# Fitting a Two-Helix Minibinder to an SH3BG Protein

The target is an SH3BG protein from Neognathae, and the binder is a 68-residue minibinder.

Target sequence: SLIFIYCISRSNGMLFFLFPTQIKKKQQEVVGFLEANKIDFQQMDIAGDEDNRKWMRENVPGEKKPQNGIPLPPQIFNEERYCGDFESFFSAKEENIIYSFLGLAPPPGTKVCTAVLPWGSFI

Starting binder sequence: NEKEALLIILFIIKQILHQIQQILIEAVARSPGLSPEEIKREQEEIMSVFLEIFLRLDKIEEKIEKMQ

The two are predicted to dock like this:
Amino acid sequence: SLIFIYCISRSNGMLFFLFPTQIKKKQQEVVGFLEANKIDFQQMDIAGDEDNRKWMRENVPGEKKPQNGIPLPPQIFNEERYCGDFESFFSAKEENIIYSFLGLAPPPGTKVCTAVLPWGSFI
Amino acid sequence: NEKEALLIILFIIKQILHQIQQILIEAVARSPGLSPEEIKREQEEIMSVFLEIFLRLDKIEEKIEKMQ
């Protein structure tokens, strides 16, 4: 399956200058992680592409939508399934469940550490 | 010329809006009755509104750039 990152990936002069630095850094951290781990993904620009922006707004879950305005990028999907925003991504990385978060099979040799597994070899 | 004047006006508008955004972000951060999580939520609501505004202004800028 393919990971879609809804983000501001095209910068037109003044938007790039005035756009909050934190959002740029968050987008770069997600993209950089996917590249480093050779995970197939596509960036879906929401700045220049109104269809991508509309789709993102319609497909982010209601409880994650702002009352007014647009959901803050990056927003991460596996095909049409919502994975989460940056905070969710960051938490999944810290808990070593990033592949589960993305809905992908883990790489060979990856162990799943959970308290409910009877398998004692995850250490 | 007209194109250059519009771009200067748009730049000024964007700078004013950016300053308003920062003032609102700081005002929320200084609210004594809000928890850190409430502050984050309110700041994110502000950022969501301004992001949409800036995206619309970027579209307007694009149209101005295409003027003769």

Structures and binding effects alike are computed here, not measured, and whether any of these designs really binds is unknown.

The target offers a largely greasy surface with charged residues around it. In the starting model, helix 1 of the binder lays Phe11, Lys14 and His18 against the target's Met14 and Leu18. Helix 2 does more of the work. Its Met47, Leu51, Phe54 and Leu55 meet a nonpolar surface that includes the target's Leu15, Leu18, Phe19, Pro20, Ile70 and Leu72. Ser48 sits close to the target's Pro66 and Gly69 and hydrogen-bonds to the backbone of Ile70, through both its own backbone and its side chain. Around these contacts, the binder's Lys40, Glu52 and Lys59 form salt bridges with the target's Glu87, Arg57 and Glu50.

Each candidate below changes one or two binder residues in the running best, which at first is the starting design. Try to answer each question before reading on.

## Serine 48 to tyrosine, leucine 55 to isoleucine

Does the variant with serine 48 to tyrosine and leucine 55 to isoleucine enhance binding of the binder to the target? No, it is predicted to reduce binding, and by a lot, so the running best stays. Ser48 had its hydrogen bonds to Ile70 and its contacts with Pro66 and Gly69, while Leu55 touched the target's Leu15 and Ala47. The new complex is not modelled confidently enough to read new contacts. Tyrosine's bulk at a spot that held a small serine is a likely problem, though the pair doesn't separate the two edits.

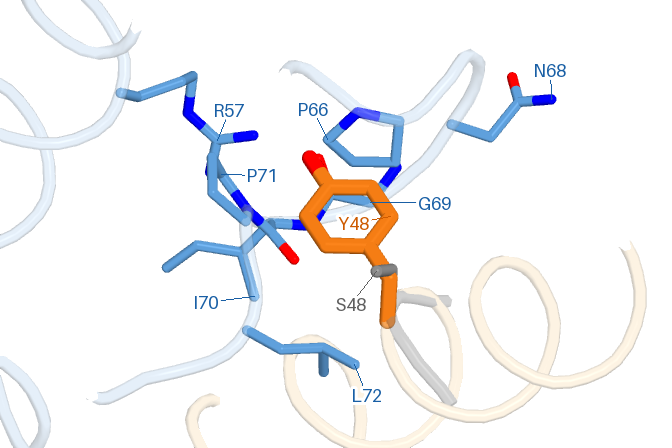
Serine 48 to tyrosine, laid onto the earlier design's pose near the target's Pro66, Gly69 and Ile70, with the old side chain gray, the new one orange and target residues blue. Each close-up shows one of several predicted models, with close polar atoms joined by dashes; a bond that most other predictions lack is treated as absent in the text.

## Leucine 51 to tyrosine, glutamate 52 to phenylalanine

Could I trouble you to assess whether leucine 51 to tyrosine with glutamate 52 to phenylalanine makes a better or a worse binder? A much worse one, by prediction; the running best is kept. Leu51 had nestled among the target's Ile8, Phe19, Ile70 and Pro73, and Glu52 had paired with Arg57 while touching Gly69 and Ile70. Again the model settles on no trustworthy arrangement. Phenylalanine has no charge to offer Arg57, which may be part of the loss.

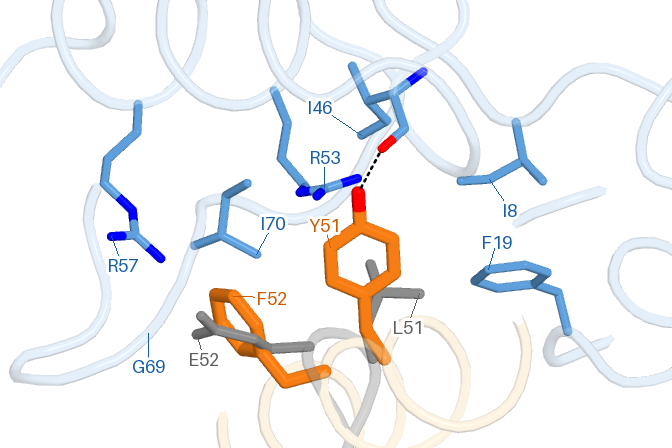
Leucine 51 to tyrosine and glutamate 52 to phenylalanine, beside the target's Phe19, Arg57 and Ile70.

## Glutamine 15 to arginine, glutamate 61 to tryptophan

How would you rate glutamine 15 to arginine plus glutamate 61 to tryptophan: positive, negative or null for affinity? Null, most likely, on the model's evidence, and the running best stands. Gln15 only grazed the target's Met14 and Leu18, and Arg15 grazes Leu18 alone. Residue 61 rests on Met14 both before and after, while Leu55 loses its contact with Leu15. Tryptophan's large aromatic surface seems to find little extra to cover here.

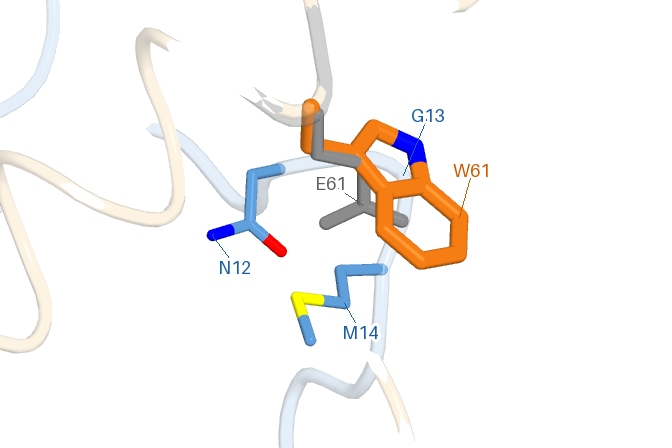
Glutamate 61 to tryptophan, near the target's Asn12, Gly13 and Met14.

## Aspartate 58 to glutamine, glutamate 61 to glutamine

With aspartate 58 to glutamine and glutamate 61 to glutamine, is this a worse binder than the running best? No, it is predicted to bind about the same, so nothing is carried forward. Asp58 had a hydrogen bond to the target's Asn12 and a contact with Leu15; Gln58 keeps only the latter. Gln61 no longer holds Met14 steadily, and Leu55 drops Leu15. Elsewhere His18 gains a hydrogen bond to the backbone of Leu18, Gln21 reaches Pro20 and Phe54 reaches Phe19. These gains may offset the losses.

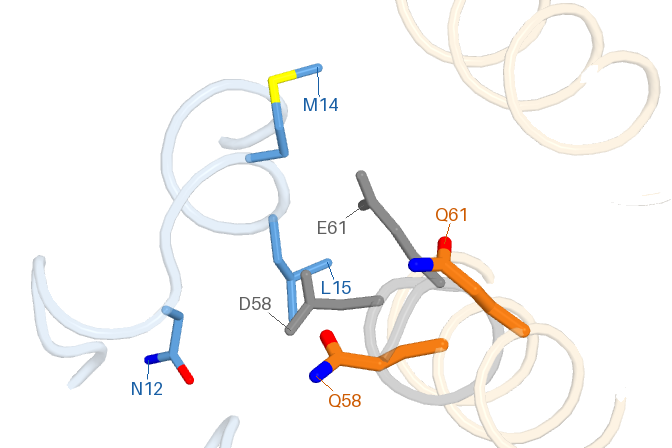
Aspartate 58 to glutamine and glutamate 61 to glutamine, near the target's Asn12, Met14 and Leu15.

## Phenylalanine 11 to methionine, lysine 40 to tyrosine

Does combining phenylalanine 11 to methionine with lysine 40 to tyrosine leave binding unchanged? Yes, about unchanged by prediction, and the running best remains. Phe11 sat firmly on the target's Met14, whereas Met11 just brushes it. Lys40 had a salt bridge with Glu87; Tyr40 replaces it with a hydrogen bond and side-chain contact to the same residue. Tyrosine is uncharged but polar, so it can plausibly still satisfy Glu87.

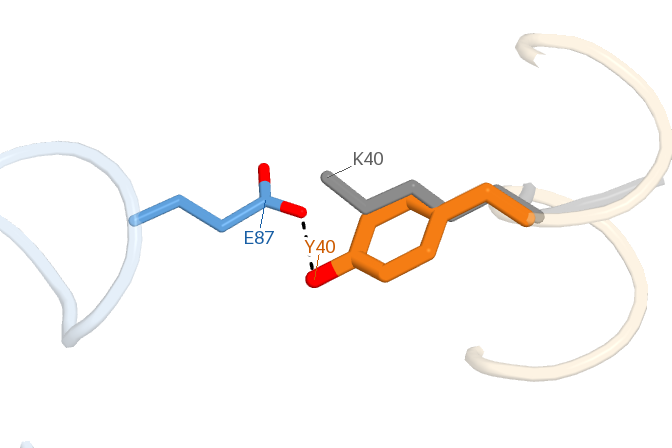
Lysine 40 to tyrosine, opposite the target's Glu87.

## Serine 48 to isoleucine, glutamate 52 to arginine

Can you tell whether serine 48 to isoleucine with glutamate 52 to arginine affects how the binder binds the target? It seems to: binding is predicted to weaken greatly, and the running best holds its place. The edits replace the serine that bonds to Ile70 and the glutamate that pairs with Arg57. No reliable new contacts can be read from the model. Arg52 would bring a positive charge to a position that had matched the target's positive Arg57, a likely handicap, but the share of each edit is unknown.

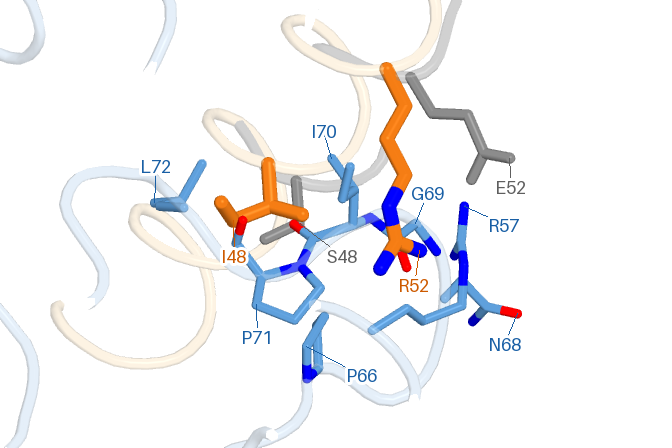
Serine 48 to isoleucine and glutamate 52 to arginine, laid onto the earlier design's pose near the target's Arg57, Gly69 and Ile70.

## Glutamine 21 to methionine

Does the glutamine 21 to methionine variant enhance binding? No, binding is predicted to be essentially unaltered, and the running best is retained. On helix 1, Gln21 lightly touched the target's Pro20. Met21 lightly touches Pro20 and Phe19. The contact is slight either way, which fits the flat result.

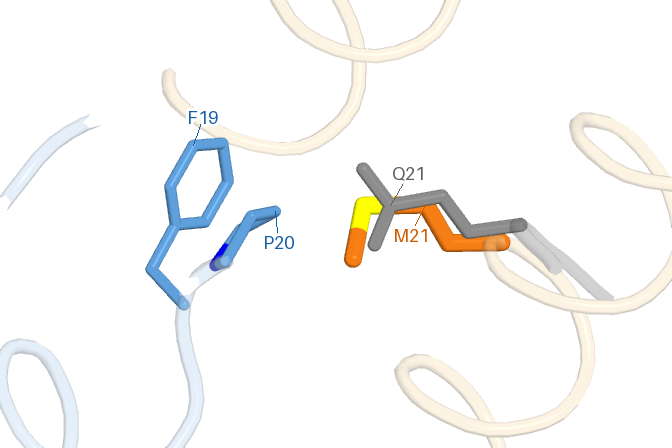
Glutamine 21 to methionine, near the target's Phe19 and Pro20.

## Aspartate 58 to asparagine

Does aspartate 58 to asparagine turn this into a better or a worse binder? Neither; it is expected to stay comparable, and the running best is unchanged. The hydrogen bond to the target's Asn12 disappears, while the contact with Leu15 survives. With this single edit, the model suggests that the bond to Asn12 contributes little.

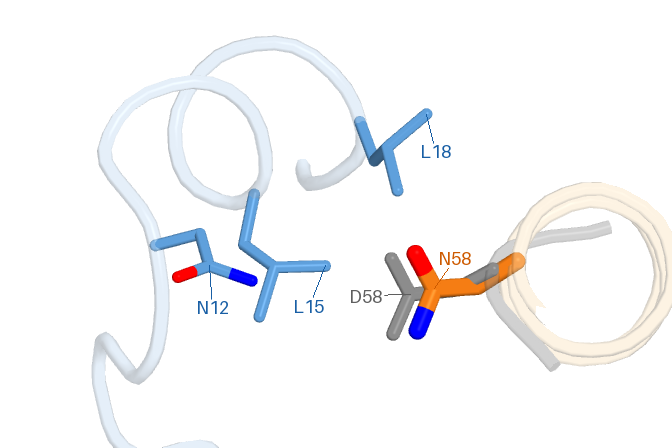
Aspartate 58 to asparagine, near the target's Asn12, Leu15 and Leu18.

## Lysine 59 to aspartate, glutamate 62 to lysine

Would you rate lysine 59 to aspartate together with glutamate 62 to lysine as positive, negative or null for affinity? Positive, most likely, according to the model, and this candidate becomes the running best. Lys59 had paired with the target's Glu50. Asp59 pairs with Arg53 instead, although it also sits near Glu50, whose charge matches its own. Lys62 now grazes Ala47 and Gly48, where Glu62 had no steady contact. Leu55 exchanges Leu15 for Ile70. The new salt bridge may help, but the pair leaves the credit undivided.

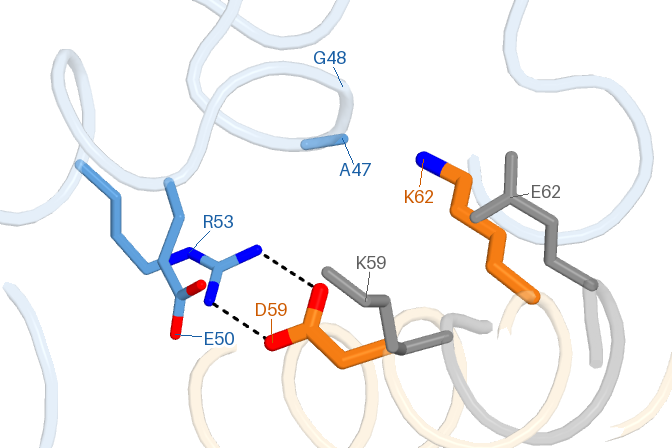
Lysine 59 to aspartate and glutamate 62 to lysine, near the target's Ala47, Gly48, Glu50 and Arg53.

## Leucine 51 to isoleucine, phenylalanine 54 to tryptophan

Is the binder worse after leucine 51 to isoleucine and phenylalanine 54 to tryptophan than the running best is? No, it is predicted to bind better, and both edits are carried forward. Leu51 touched the target's Phe19, Ile70 and Pro73; Ile51 touches Phe19, Pro20, Ile23 and Ile70. Trp54 gives up Leu15 but keeps Leu18, adds Phe19 and hydrogen-bonds to the backbone of Leu18. Nearby, His18 gains Phe17, and Gln21 gains Pro20 and its own bond to Leu18's backbone, while Leu55 loses Ile70. Greater nonpolar contact is a reasonable explanation for the pair as a whole.

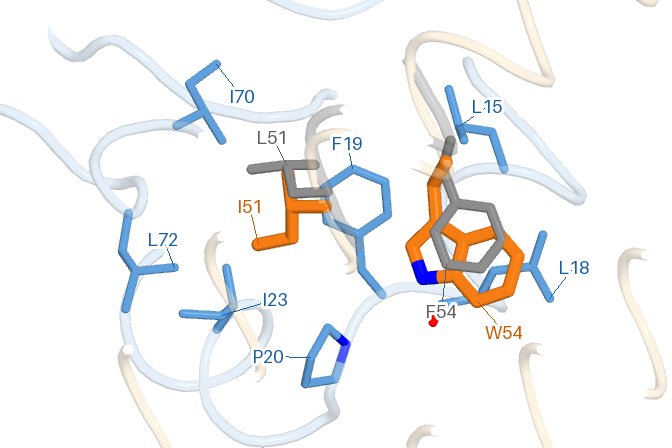
Leucine 51 to isoleucine and phenylalanine 54 to tryptophan, near the target's Leu18, Phe19, Pro20 and Ile70.

## Methionine 47 to leucine

Does methionine 47 to leucine leave binding unchanged? No, binding is predicted to go down, so methionine stays in the running best. Met47 rested on the target's Pro20, Gln22, Ile23 and Leu72. Leu47 merely skims three of them and misses Ile23. Gln21 also loses its contacts with Leu18 and Pro20, and Ile51 loses Phe19, though Leu55 picks up Ile46. Both side chains are nonpolar, so the longer reach of methionine probably matters.

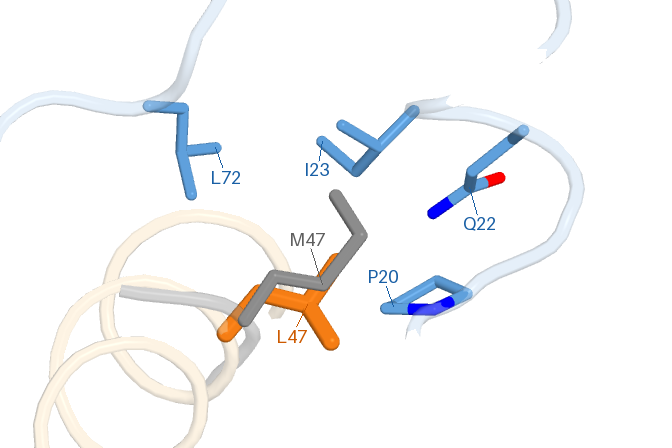
Methionine 47 to leucine, near the target's Pro20, Gln22, Ile23 and Leu72.

## Glutamine 21 to methionine, tryptophan 54 to phenylalanine

Does pairing glutamine 21 to methionine with tryptophan 54 to phenylalanine affect how the binder binds the target? It seems to: binding is predicted to improve, and the candidate becomes the running best. Met21 stays on the target's Pro20 but gives up Gln21's bond to the backbone of Leu18. Phe54 keeps Leu18 and gives up Trp54's other contacts. Glu52 gains a hydrogen bond to Ile70's backbone, while Ile51 loses Ile23. The contact list doesn't clearly explain the gain, nor show which edit brings it.

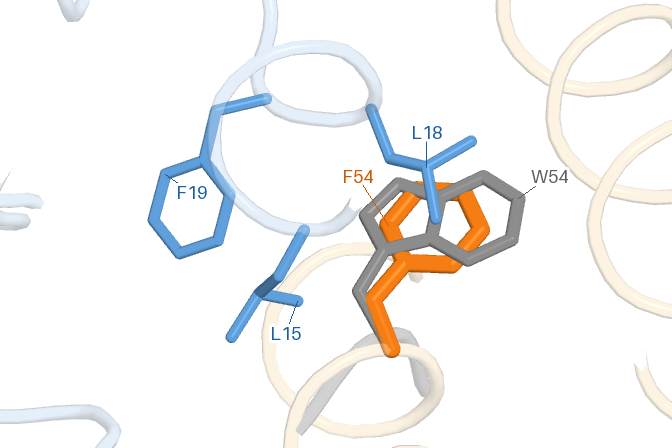
Tryptophan 54 to phenylalanine, near the target's Leu15, Leu18 and Phe19.

## Isoleucine 51 to glutamine, phenylalanine 54 to alanine

Do isoleucine 51 to glutamine and phenylalanine 54 to alanine together enhance binding? No, they are predicted to reduce it sharply, and the running best stays. Gln51 retains the target's Phe19 and Pro20 but loses Ile70. Ala54 loses Leu18 and only skirts Leu15. Glu52's bond to Ile70's backbone goes too. Leu55 regains Ile70 and Lys62 bonds to Ala47's backbone, evidently too little to compensate. One edit puts a polar group on a greasy surface and the other removes an aromatic ring, so the combined loss makes sense.

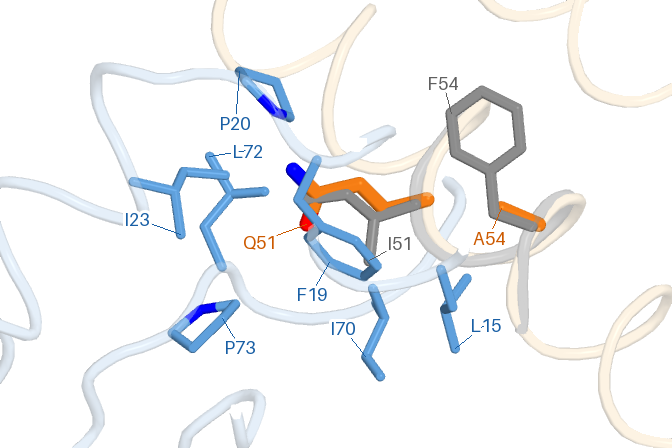
Isoleucine 51 to glutamine and phenylalanine 54 to alanine, near the target's Leu15, Phe19, Pro20 and Ile70.

## Methionine 21 to lysine, glutamate 52 to aspartate

Do methionine 21 to lysine and glutamate 52 to aspartate give a better or a worse binder? A far worse one, the model predicts, and neither edit is kept. Lys21 trades the target's Pro20 for a hydrogen bond to Leu18's backbone. Asp52 keeps the salt bridge with Arg57 and touches Gly69 and Ile70, but loses the bond to Ile70's backbone. The binder's Arg56 also comes close to the target's Arg57, setting like charges together. That may hurt, though the contacts alone hardly account for so large a drop.

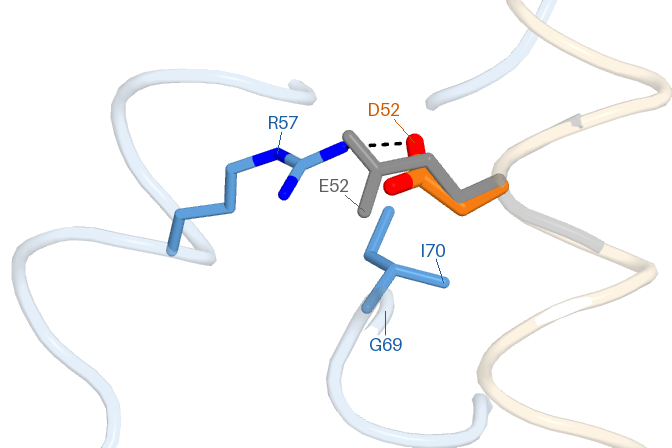
Glutamate 52 to aspartate, near the target's Arg57, Gly69 and Ile70.

## Glutamate 45 to glutamine, phenylalanine 54 to tryptophan

How do glutamate 45 to glutamine and phenylalanine 54 to tryptophan rate for affinity: positive, negative or null? Negative, most likely, by the model's reckoning, and the running best is untouched. Glu45 had rested on the target's Pro66 and Gln67 and bonded to Gln67's backbone; Gln45 only brushes Pro66, Gln67 and Asn68. Trp54 rests on Leu18, as Phe54 did, and Leu55 loses Phe19. The weakened contacts at residue 45 are a plausible cause, but the tryptophan can't be ruled out.

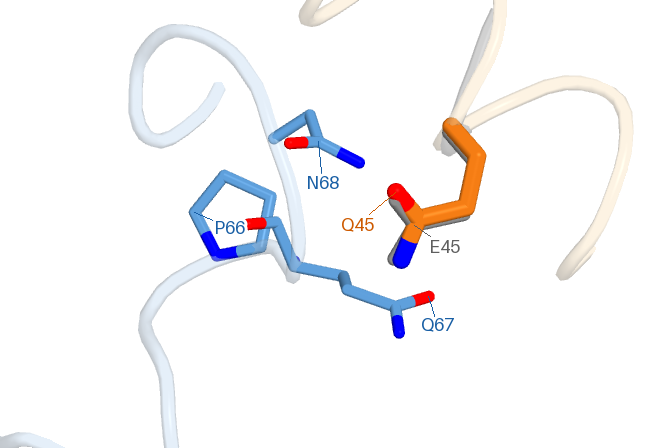
Glutamate 45 to glutamine, near the target's Pro66, Gln67 and Asn68.

## Glutamate 52 to lysine, aspartate 59 to asparagine

Is the binder with glutamate 52 to lysine and aspartate 59 to asparagine worse than the running best? Yes, it is predicted to bind worse, and the running best stands. Lys52 still touches the target's Gly69 and Ile70 but loses the salt bridge with Arg57 and the bond to Ile70's backbone. Asn59 loses the salt bridge with Arg53 and just grazes Glu50. Glu45 swaps its contacts with Pro66 and Gln67 for a hydrogen bond to Asn68. Losing two charge pairs at once probably explains much of the decline.

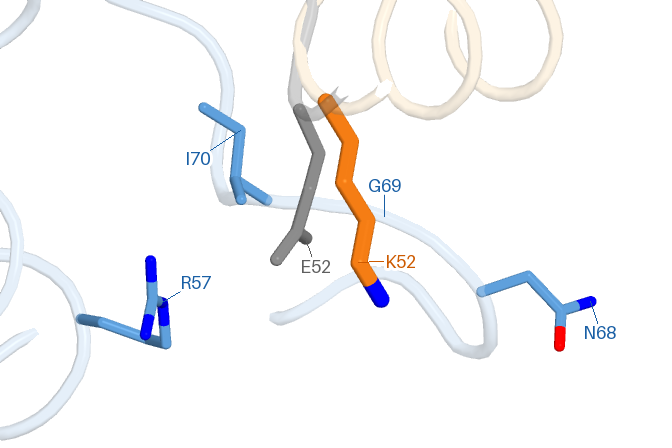
Glutamate 52 to lysine, near the target's Arg57, Asn68, Gly69 and Ile70.

## Glutamine 15 to methionine

Does glutamine 15 to methionine leave binding unchanged? No, binding is predicted to go up, and the edit joins the running best. On helix 1, Gln15 rested on the target's Met14; Met15 covers both Met14 and Phe17. Glu52's bond to Ile70's backbone is lost along the way. As the only edit, methionine earns the predicted gain, probably because a nonpolar side chain suits these two nonpolar neighbors.

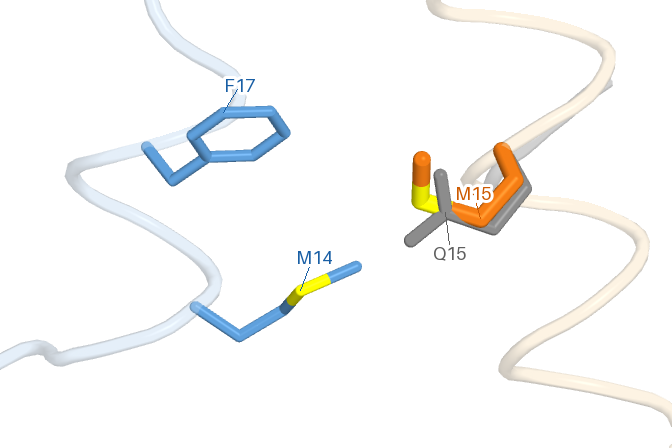
Glutamine 15 to methionine, near the target's Met14 and Phe17.

## The finished design

The last running best is the overall best, and it is predicted to bind far better than the starting design. It differs from the start by five edits: glutamine 15 to methionine, glutamine 21 to methionine, leucine 51 to isoleucine, lysine 59 to aspartate and glutamate 62 to lysine. Position 54 is back to its original phenylalanine.

Final binder sequence: NEKEALLIILFIIKMILHQIMQILIEAVARSPGLSPEEIKREQEEIMSVFIEIFLRLDDIEKKIEKMQ

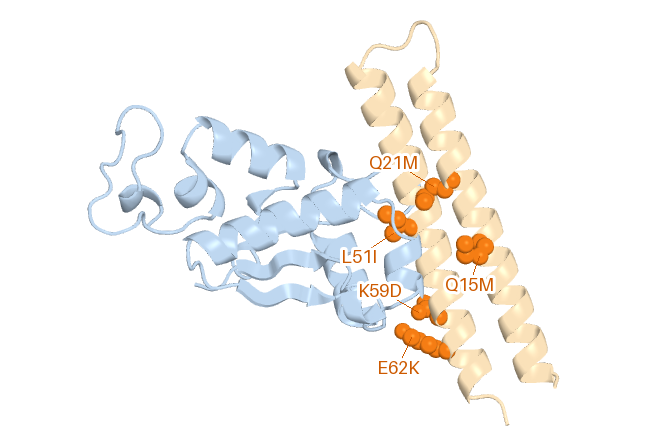
The whole final complex, with the target pale blue, the binder pale orange and the side chains that differ from the start shown as orange spheres.

## What this target wants from a binder

The predictions favor a nonpolar core on helix 2. Position 47 wants methionine, whose contacts with the target's Pro20, Gln22, Ile23 and Leu72 leucine doesn't match. Position 51 appears to want a branched nonpolar side chain, with isoleucine in the best design; tyrosine and glutamine both appear in much weaker candidates, though always beside another edit. Position 54 seems to need an aromatic ring over Leu18. Phenylalanine ends up there, but its advantage over tryptophan is never isolated.

Helix 1 adds to this surface. Methionine at 15 is the clearest gain, reaching Met14 and Phe17. Methionine at 21 makes no difference alone in the starting design, yet belongs to a later pair that helps.

Next to the core, the model favors keeping serine at 48, close to Pro66, Gly69 and Ile70; both bulky replacements come with large predicted losses. Glutamate at 52 suits Arg57, and none of its four replacements appears in an improved candidate. Glutamate at 45 looks worth keeping for Pro66 and Gln67. Aspartate at 59 looks useful opposite Arg53, despite Glu50 nearby. These charge lessons all rest on paired edits, so they remain tentative.

Positions 11, 40, 58 and 61 tolerate the changes tried, so they are less promising places to seek gains. What to avoid, on these predictions, is bulk at 48, a polar side chain at 51, loss of the ring at 54, and a positive charge at 52 facing Arg57.